Interviewer: What is the target, and where does the binder sit?

Designer: It is a winged helix-turn-helix transcriptional regulator from Actinomycetes, possibly just one domain. A 94-residue minibinder lays two helices against a helical surface of mixed hydrophobic and charged residues. All structures and binding effects here are computed, not measured.

Interviewer: The target sequence is: MVVKSREREKKTDRVFFALSDATRRDIVTQTLDRERSVSELGRLYPISLTAVQKHVEVLVDARLVSKHRSGREQLVRGEIEQLRRAHQLLDGLEALWRARLERFEDVLSETTRRESE

The starting binder is: GDEEEEEETEEEAKEKLEYLKEIMKLLKEAFDRMKKRREKSPFDPDDIAKTYIALKIIAYIQEYLLDNGIGSISEEDLQEMIEILKEALKAMSS

Co-folded model of the target and the binder:
């Protein structure tokens, strides 16, 4: 099952990569409370419709938004559950690094005590 | 031997230790701010991205400190780490 663990790591990396761009973060925000068409999103940003479509594809690959067809429109919806998962990953990373800090403090306290006699 | 080459002065060692204490204080403050963000319930993509970047900075600094002994780290590097951490804390406050 090592292969499946690597696939989860790759999916996790996609989430934070997708959120590294300010336009993509705003697209997620603009689609959390209601769906918006790709055409509507194209009017919000000073970039081409093709560029907006590429941003949406990156977000879909990261599962930060979903896209479905409604009539002639492609509707985009922000996925709050994926944002919740991203928060949970950040909680885990913070806990890991906090535990490392506590061990480093212990080492530093021992070094200071020895130097003081 | 002479003043600069012969030894690190007790004063130099004390200054490096004080800088390390400041770095530890700033790291603790960064973790406390992250905990406060988690206790609020916004699913704001900007907050997620900022927190992730701050965690990467914290991880980088902690690994640098673990990989190098205090004697091998210059005062200038320690001061730079303090400035980087202050900038990260400022970004998390907005």
């Amino acid at each position: 099952m090592v292969v499946k663990s690597r696939e989860r790591e790759k999916k996790t990396d996609r989430v934070f990569f997708a959120l590294s761009d300010a336009t993509r973060r705003d697209i997620v925000t603009q689609t959390l409370d209601r769906e918006r068409s790709v055409s509507e999103l194209g009017r919000l940003y000073p970039i081409s419709l093709t560029a907006v479509q590429k941003h949406v594809e990156v977000l879909v690959d990261a599962r930060l938004v979903s896209k479905h067809r409604s009539g002639r429109e492609q509707l985009v919806r922000g996925e709050i559950e994926q944002l919740r998962r991203a928060h949970q990953l950040l909680d885990g990373l913070e806990a890991l690094w906090r535990a490392r800090l506590e061990r480093f403090e212990d080492v530093l306290s021992e070094t200071t005590r020895r130097e003081s006699e | 031997g002479d003043e600069e080459e012969e030894e690190e002065t007790e004063e130099e060692a004390k200054e490096k230790l004080e800088y390390l204490k400041e770095i530890m204080k700033l790291l603790k403050e960064a973790f406390d701010r992250m905990k406060k963000r988690r206790e609020k319930s916004p699913f704001d993509p900007d907050d997620i991205a900022k927190t992730y970047i701050a965690l990467k900075i914290i991880a980088y600094i902690q690994e640098y400190l673990l990989d190098n002994g205090i004697g091998s780290i210059s005062e200038e590097d320690l001061q730079e780490m303090i400035e980087i951490l202050k900038e990260a804390l400022k970004a998390m406050s907005s």

Each candidate mutates the incumbent, the best binder so far. Does Leu20Asp, Arg38Gln and Pro45Phe gain or lose affinity?

Designer: It loses heavily, by prediction, and has no reliable pose. Originally, first-helix Leu20 touches target Leu108, Arg38 pairs with target Asp91 and Glu94, and second-helix Pro45 meets target Val28 and Leu83. Burying charge or crowding the site could each hurt.

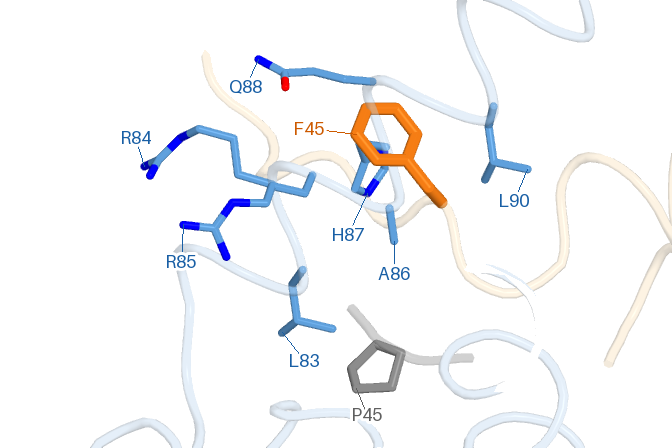
Pro45Phe overlaid on the earlier pose near target Leu83 and His87, with the old side chain gray, the new orange and target residues blue. These views use one predicted model apiece and draw its polar contacts as dashes; the text counts only contacts that most of the models share.

Interviewer: Would Arg38Ile, Asp46Tyr and Ala49Arg loosen the hold?

Designer: Yes, the predicted hold loosens greatly, again without a trustworthy pose. Second-helix Asp46 and Ala49 originally meet target Arg25. Removing the acid and adding a positive charge there may cause repulsion.

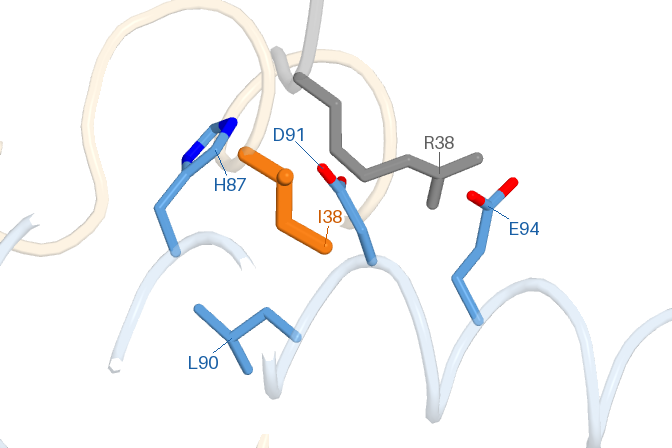
Arg38Ile beside target His87, Asp91 and Glu94.

Interviewer: Would Lys35Arg, Asp46Glu and Ile48Leu compromise it?

Designer: Unlikely; the modelled hold tightens, making this the incumbent. Glu46 keeps the salt bridge to target Arg25 and adds packing, plausibly through its longer reach. Second-helix Leu48 gives up target Phe16 and Leu19 but retains Leu83, Ala86, His87 and Leu90. First-helix Arg35 approaches target Arg98, a like charge.

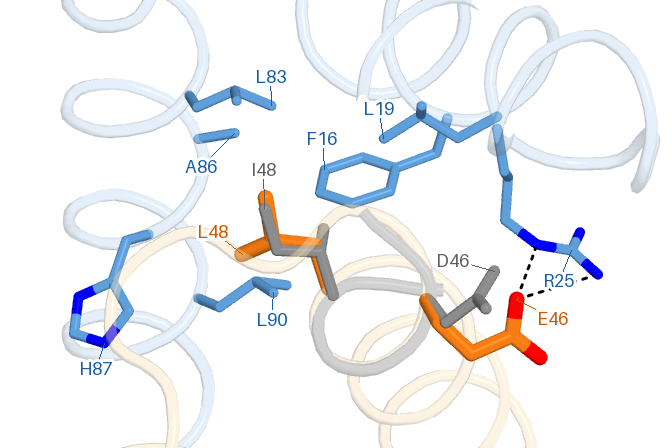
Ile48Leu and Asp46Glu with target Arg25, Leu83 and Leu90.

Interviewer: Does affinity rise or fall with Arg35Trp, Pro42Ser and Glu63Tyr?

Designer: Predicted affinity falls. Trp35 removes that charge pairing but only grazes the target. Loop position 42 still brushes target His87, and second-helix position 63 still meets target Trp97. The contacts leave the loss unexplained.

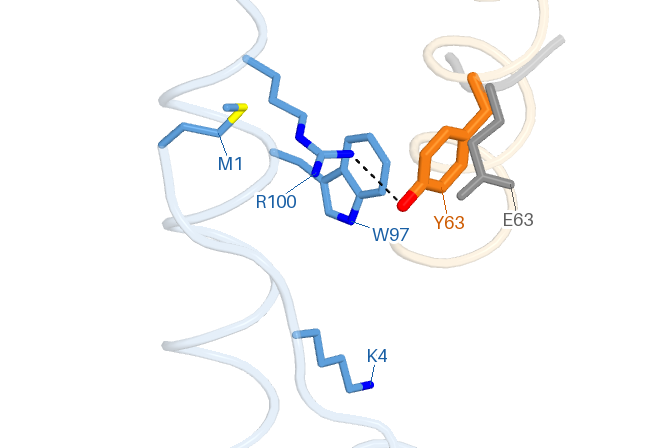
Glu63Tyr near target Trp97 and Arg100.

Interviewer: Would you expect Leu17Arg, Leu48Pro and Tyr52Trp to loosen the grip?

Designer: Yes, sharply, in the model. First-helix Arg17 gains a salt bridge to target Glu115, and second-helix Trp52 adds target Leu93. But Pro48 abandons target Leu83, Ala86 and Leu90, and proline may distort the helix.

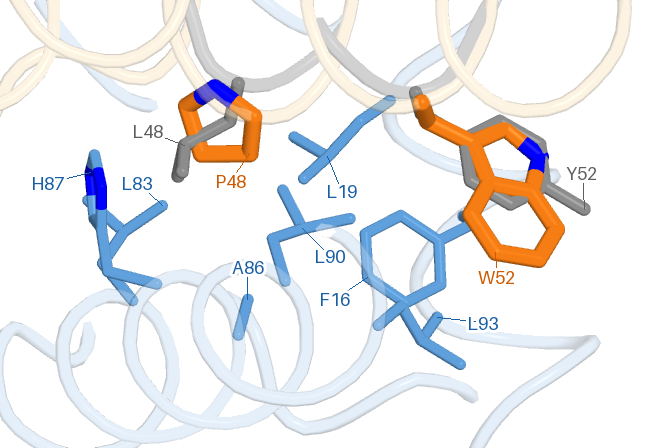
Leu48Pro and Tyr52Trp among target Phe16, His87 and Leu90.

Interviewer: Are Glu46Asp, Leu55Glu and Glu63Asp likely to compromise binding?

Designer: Yes, severely; the prediction finds no dependable pose. Two mutations merely shorten acids. The third puts charge where second-helix Leu55 rests against target Leu90 and Leu93, making it the likeliest cause.

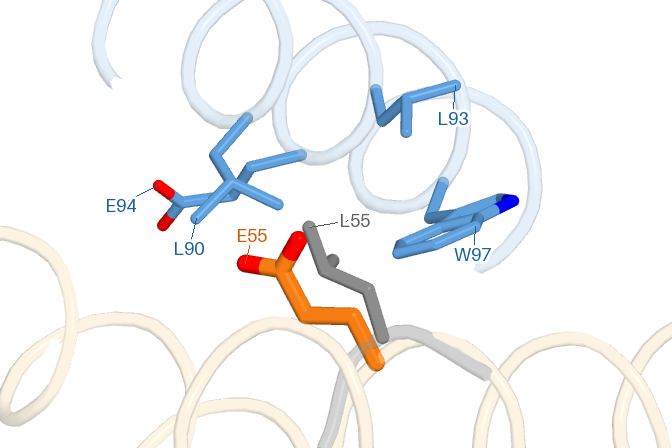
Leu55Glu facing target Leu90, Leu93 and Glu94.

Interviewer: Is affinity gained or lost with Arg35Ser, Pro45Asn and Gln62Met?

Designer: Much is lost in the model, and the pose shifts. Second-helix Met62 reaches target Phe104 but leaves Trp97, whose backbone Gln62 hydrogen-bonds. Ser35 makes little contact, Asn45 loses proline's packing, and Glu46 parts from target Arg25. That end of the helix seems to come unseated.

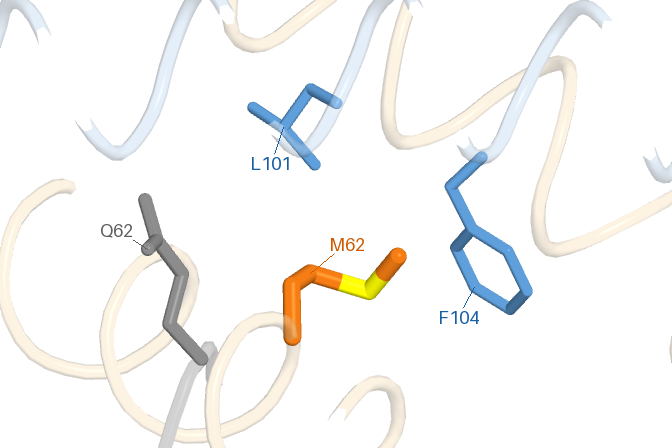
Gln62Met near target Leu101 and Phe104, with the old binder overlaid on the new pose.

Interviewer: Would Phe43His, Leu48Tyr and Lys56Glu loosen the hold?

Designer: Yes, a large loosening is predicted. Loop residue Phe43 covers target Ile80, Leu83, Arg84 and His87; histidine keeps only Ile80. Tyr48 reaches target Val15, Phe16 and Leu19 but loses Leu83, perhaps being too bulky. Position 56 stays clear of the target.

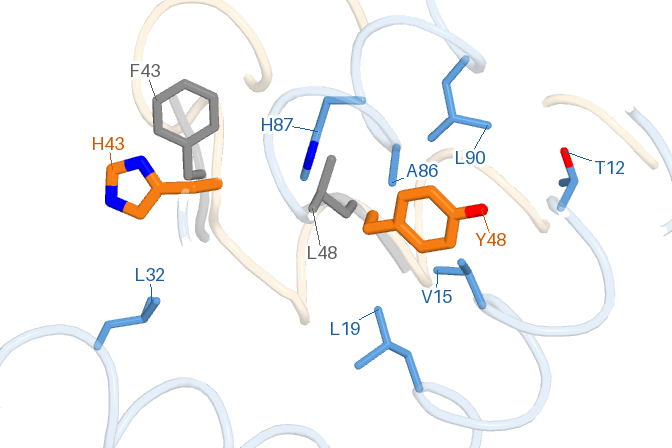
Leu48Tyr and Phe43His with target Val15, Leu19 and His87.

Interviewer: Would Phe31Leu, Phe43Tyr and Glu63Ile compromise it?

Designer: Yes, the computed hold weakens. First-helix Leu31 keeps target Trp97 and Arg98 but loses Glu94 and Leu101. Tyr43 trades target His87 for a hydrogen bond to Arg84, while Ile63 stays against target Trp97. Thinner packing may explain it.

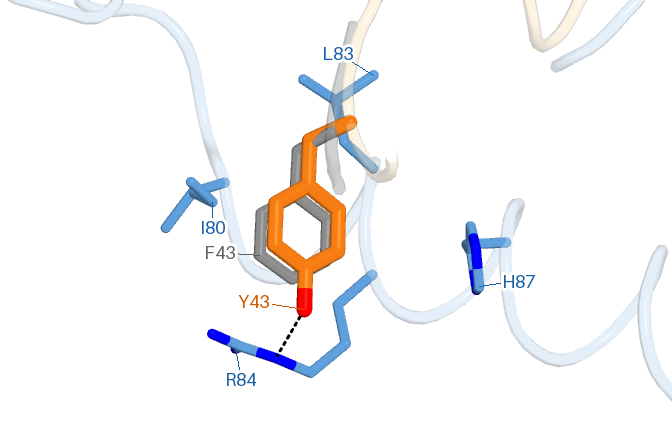
Phe43Tyr beside target Ile80, Leu83, Arg84 and His87.

Interviewer: Does a candidate with Met24Ala, Lys28Arg and Gln62Leu gain or lose affinity?

Designer: It gains predicted affinity and becomes the incumbent. Leu62 exchanges a hydrogen bond for hydrophobic contact spanning target Trp97, Leu101 and Phe104. In the first helix, Arg28 keeps the salt bridge to target Glu105 and adds Leu101, despite nearing Arg98. Ala24 retains only target Phe104, which binder Leu20 and Leu66 now also touch. The smaller residue may let the surfaces settle together.

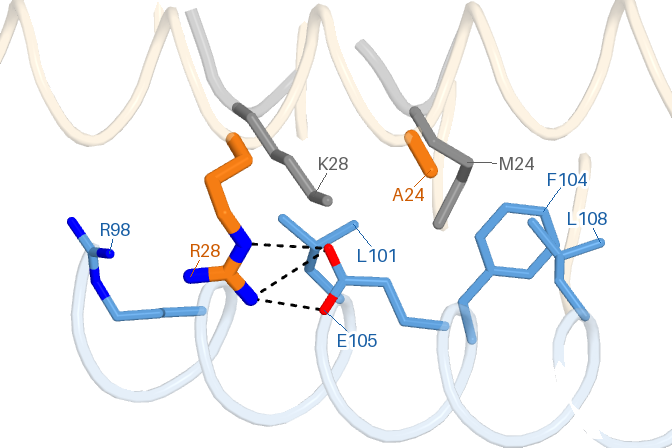
Met24Ala and Lys28Arg near target Leu101, Phe104 and Glu105.

Interviewer: Would Ala30Leu, Ala49Phe and Leu66Glu loosen the grip?

Designer: No, the modelled grip tightens, so all three carry forward. Phe49 extends from target Arg25 onto Leu19 and Ser20. Glu66, late in the second helix, swaps packing against target Arg100 and Phe104 for a salt bridge with Arg100. Either could help; first-helix Leu30 makes no lasting contact.

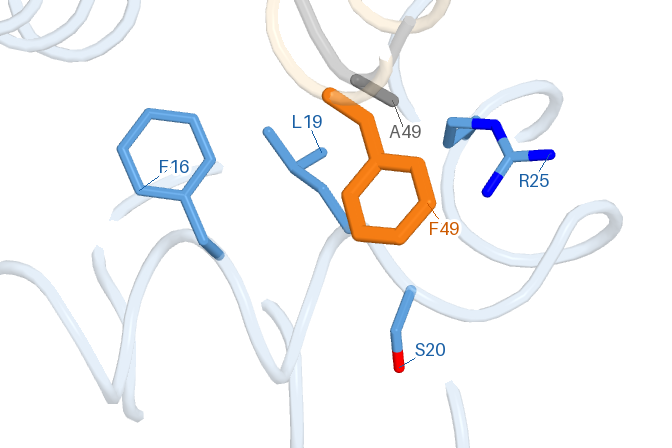
Ala49Phe with target Leu19, Ser20 and Arg25.

Interviewer: Do Leu20Met, Leu27Ser and Arg38Leu put the hold at risk?

Designer: Unlikely; it is predicted to stay about the same, so the incumbent remains. Met20 preserves contact with target Phe104 and Leu108, as first-helix Ser27 does with target Leu101. Leu38 keeps target His87 but forfeits the bridges to Asp91 and Glu94, which therefore seem dispensable here.

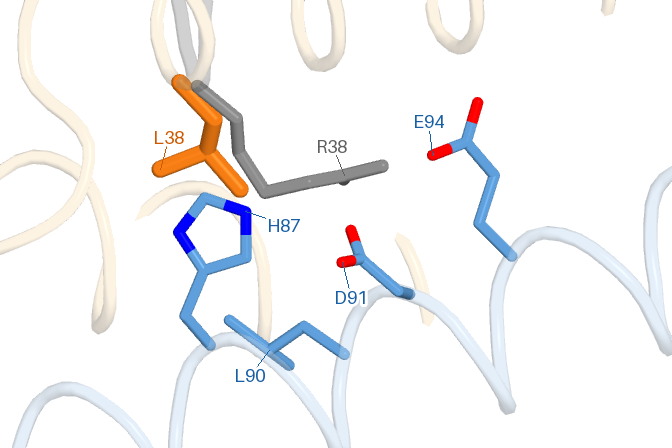
Arg38Leu near target His87, Asp91 and Glu94.

Interviewer: Which way does affinity go with Pro42His, Leu62Val and Leu65Ser?

Designer: Down, by prediction. Shorter Val62 loses target Arg100 and Leu101. Second-helix Ser65 still meets target Phe104, but offers less hydrophobic surface, and binder Leu20 and Ala24 leave that ring. His42 has no stable contact. The patch is probably underfilled.

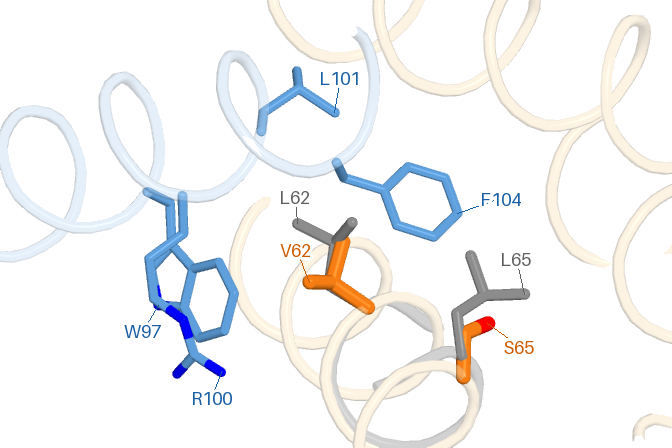
Leu62Val and Leu65Ser facing target Trp97, Leu101 and Phe104.

Interviewer: Would you expect loosening from Lys14Leu, Arg28Lys and Phe31Tyr?

Designer: Yes, the computed hold is far looser. Lys28 loses the bridge to target Glu105 and only skims Leu101. Tyr31 hydrogen-bonds to target Glu94 but leaves Trp97. First-helix position 14 stays marginal. Either loss might matter.

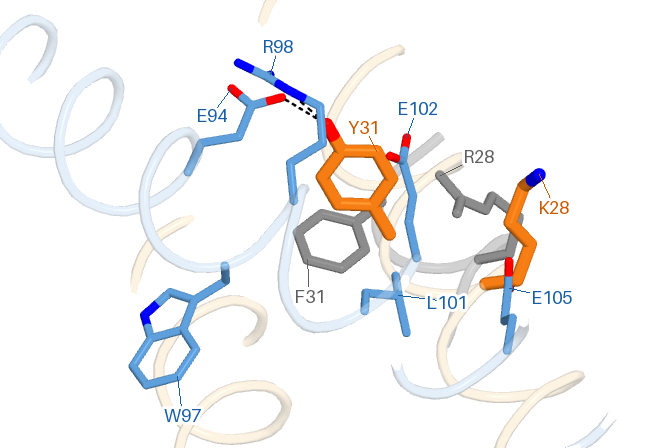
Phe31Tyr and Arg28Lys with target Glu94, Trp97 and Glu105.

Interviewer: Would Arg28Lys, Leu62Ala and Ile70Ala compromise binding?

Designer: Likely, according to the model. Lys28 keeps its bridge this time but loses target Leu101. Ala62 touches only target Trp97, and loop residue Ala70 lets go of target Phe104. Again, smaller side chains apparently leave this patch exposed.

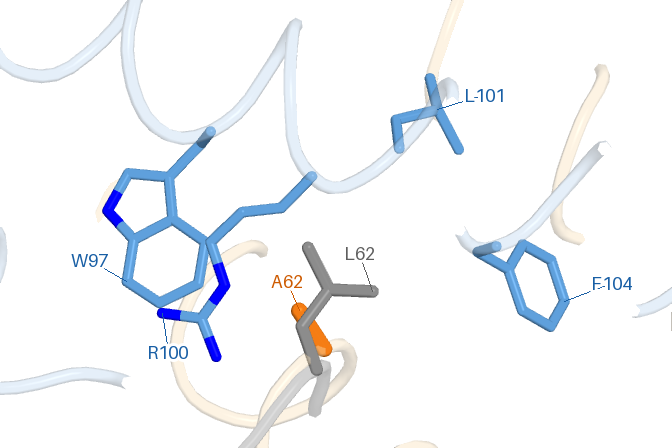
Leu62Ala near target Trp97, Leu101 and Phe104.

Interviewer: Do Arg38Ser, Leu55Phe and Glu66Lys raise or lower affinity?

Designer: They lower predicted affinity. Ser38 replaces its salt bridges with hydrogen bonding to target His87. Phe55 adds target Trp97, but binder Leu48 loses target Leu90, possibly through crowding. Lys66 breaks the bridge to target Arg100, as expected from reversing the charge.

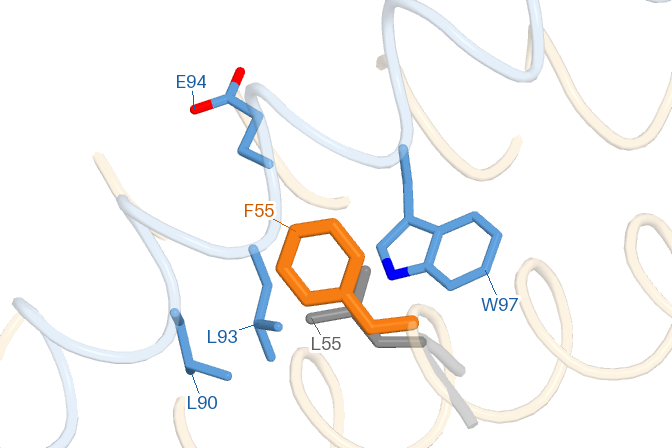
Leu55Phe among target Leu90, Leu93 and Trp97.

Interviewer: Would Phe31Ile, Asp32Ile and Phe49His loosen the hold?

Designer: No, the modelled hold is essentially unchanged, and the incumbent stays. Ile31 loses target Trp97 and Leu101, while neighboring Ile32 drops a faint contact with target Arg98. His49 stays against target Ser20 and Arg25 and hydrogen-bonds to the Leu19 backbone, perhaps compensating.

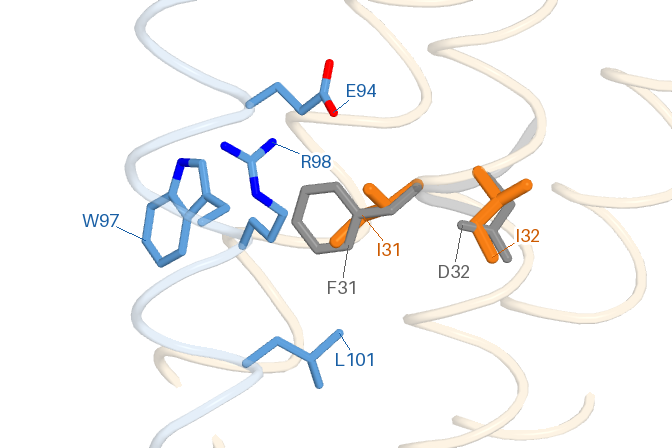
Phe31Ile and Asp32Ile near target Glu94, Trp97 and Arg98.

Interviewer: Would Phe31Tyr, Ala59Arg and Leu65Ile compromise it?

Designer: Unlikely; the prediction is about level, leaving the incumbent in place. Tyr31 again trades target Trp97 for a hydrogen bond to Glu94. Second-helix Arg59 and Ile65 keep target Trp97 and Phe104, respectively. Tyrosine alone thus probably doesn't explain the earlier large loss.

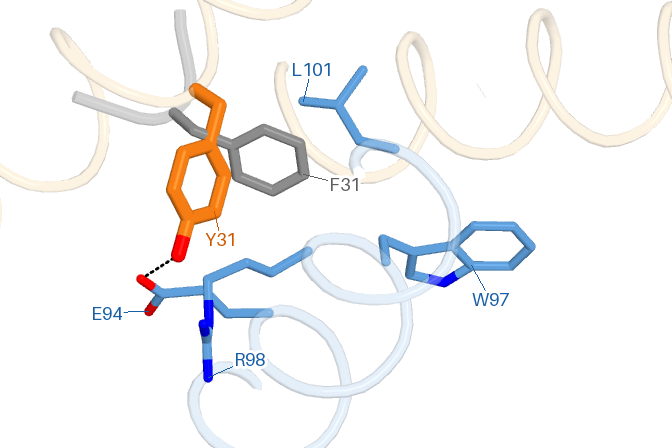
Phe31Tyr beside target Glu94, Arg98 and Leu101.

Interviewer: Is affinity gained or lost with Phe49Asp, Ala59Leu and Glu66Trp?

Designer: Lost, in the model. Asp49 bridges to target Arg25 but surrenders Leu19 and Ser20. Leu59 stays against target Trp97. Trp66 exchanges the target Arg100 bridge for packing with Arg103, Phe104 and Val107. The new contacts apparently don't repay the old.

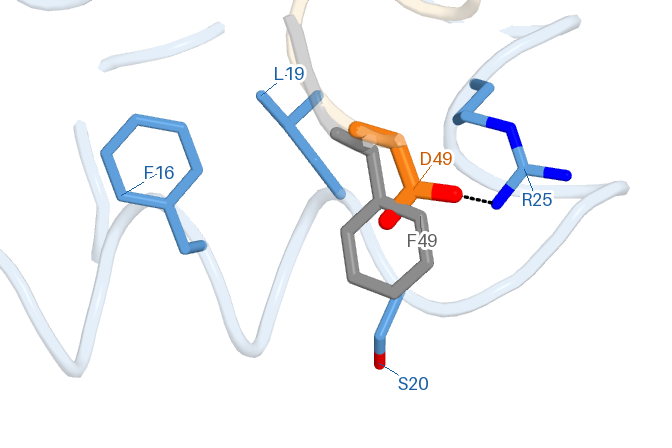
Phe49Asp with target Leu19, Ser20 and Arg25.

Interviewer: Which design is best overall?

Designer: The one combining Lys35Arg, Asp46Glu and Ile48Leu; Met24Ala, Lys28Arg and Gln62Leu; and Ala30Leu, Ala49Phe and Leu66Glu. It is predicted to bind far better than the start, with a confident interface. Its sequence is: GDEEEEEETEEEAKEKLEYLKEIAKLLRELFDRMRKRREKSPFDPEDLFKTYIALKIIAYILEYLEDNGIGSISEEDLQEMIEILKEALKAMSS

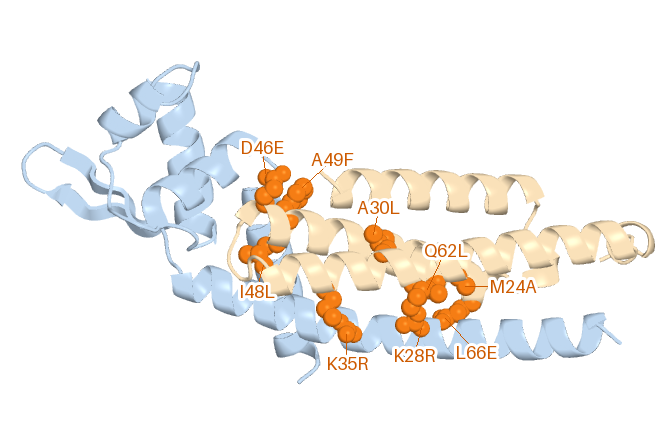
The final complex, with the target pale blue, the binder pale orange and side chains differing from the start as orange spheres.

Interviewer: So what does this target want from a binder?

Designer: Mutations came in groups, so individual preferences are inferences. The predictions favor well-fitted hydrophobic side chains along the site: binder Phe43 and Pro45 over target Ile80, Leu83 and Val28; Leu48, Tyr52 and Leu55 around target Leu90; and Leu62, supported by Leu20, Leu65 and Ile70, across target Trp97, Leu101 and Phe104. Binder position 49 suits a ring, phenylalanine or histidine.

They also favor complementary charges alongside: binder Glu46 for target Arg25, Glu66 for target Arg100, and Arg28 for target Glu105. Binder positions 31 and 38 tolerate some substitutions. The predictions argue against acids at hydrophobic positions 20 and 55, proline or tyrosine at 48, shrinking Leu62, and positive charges facing the target's Arg25 or Arg100.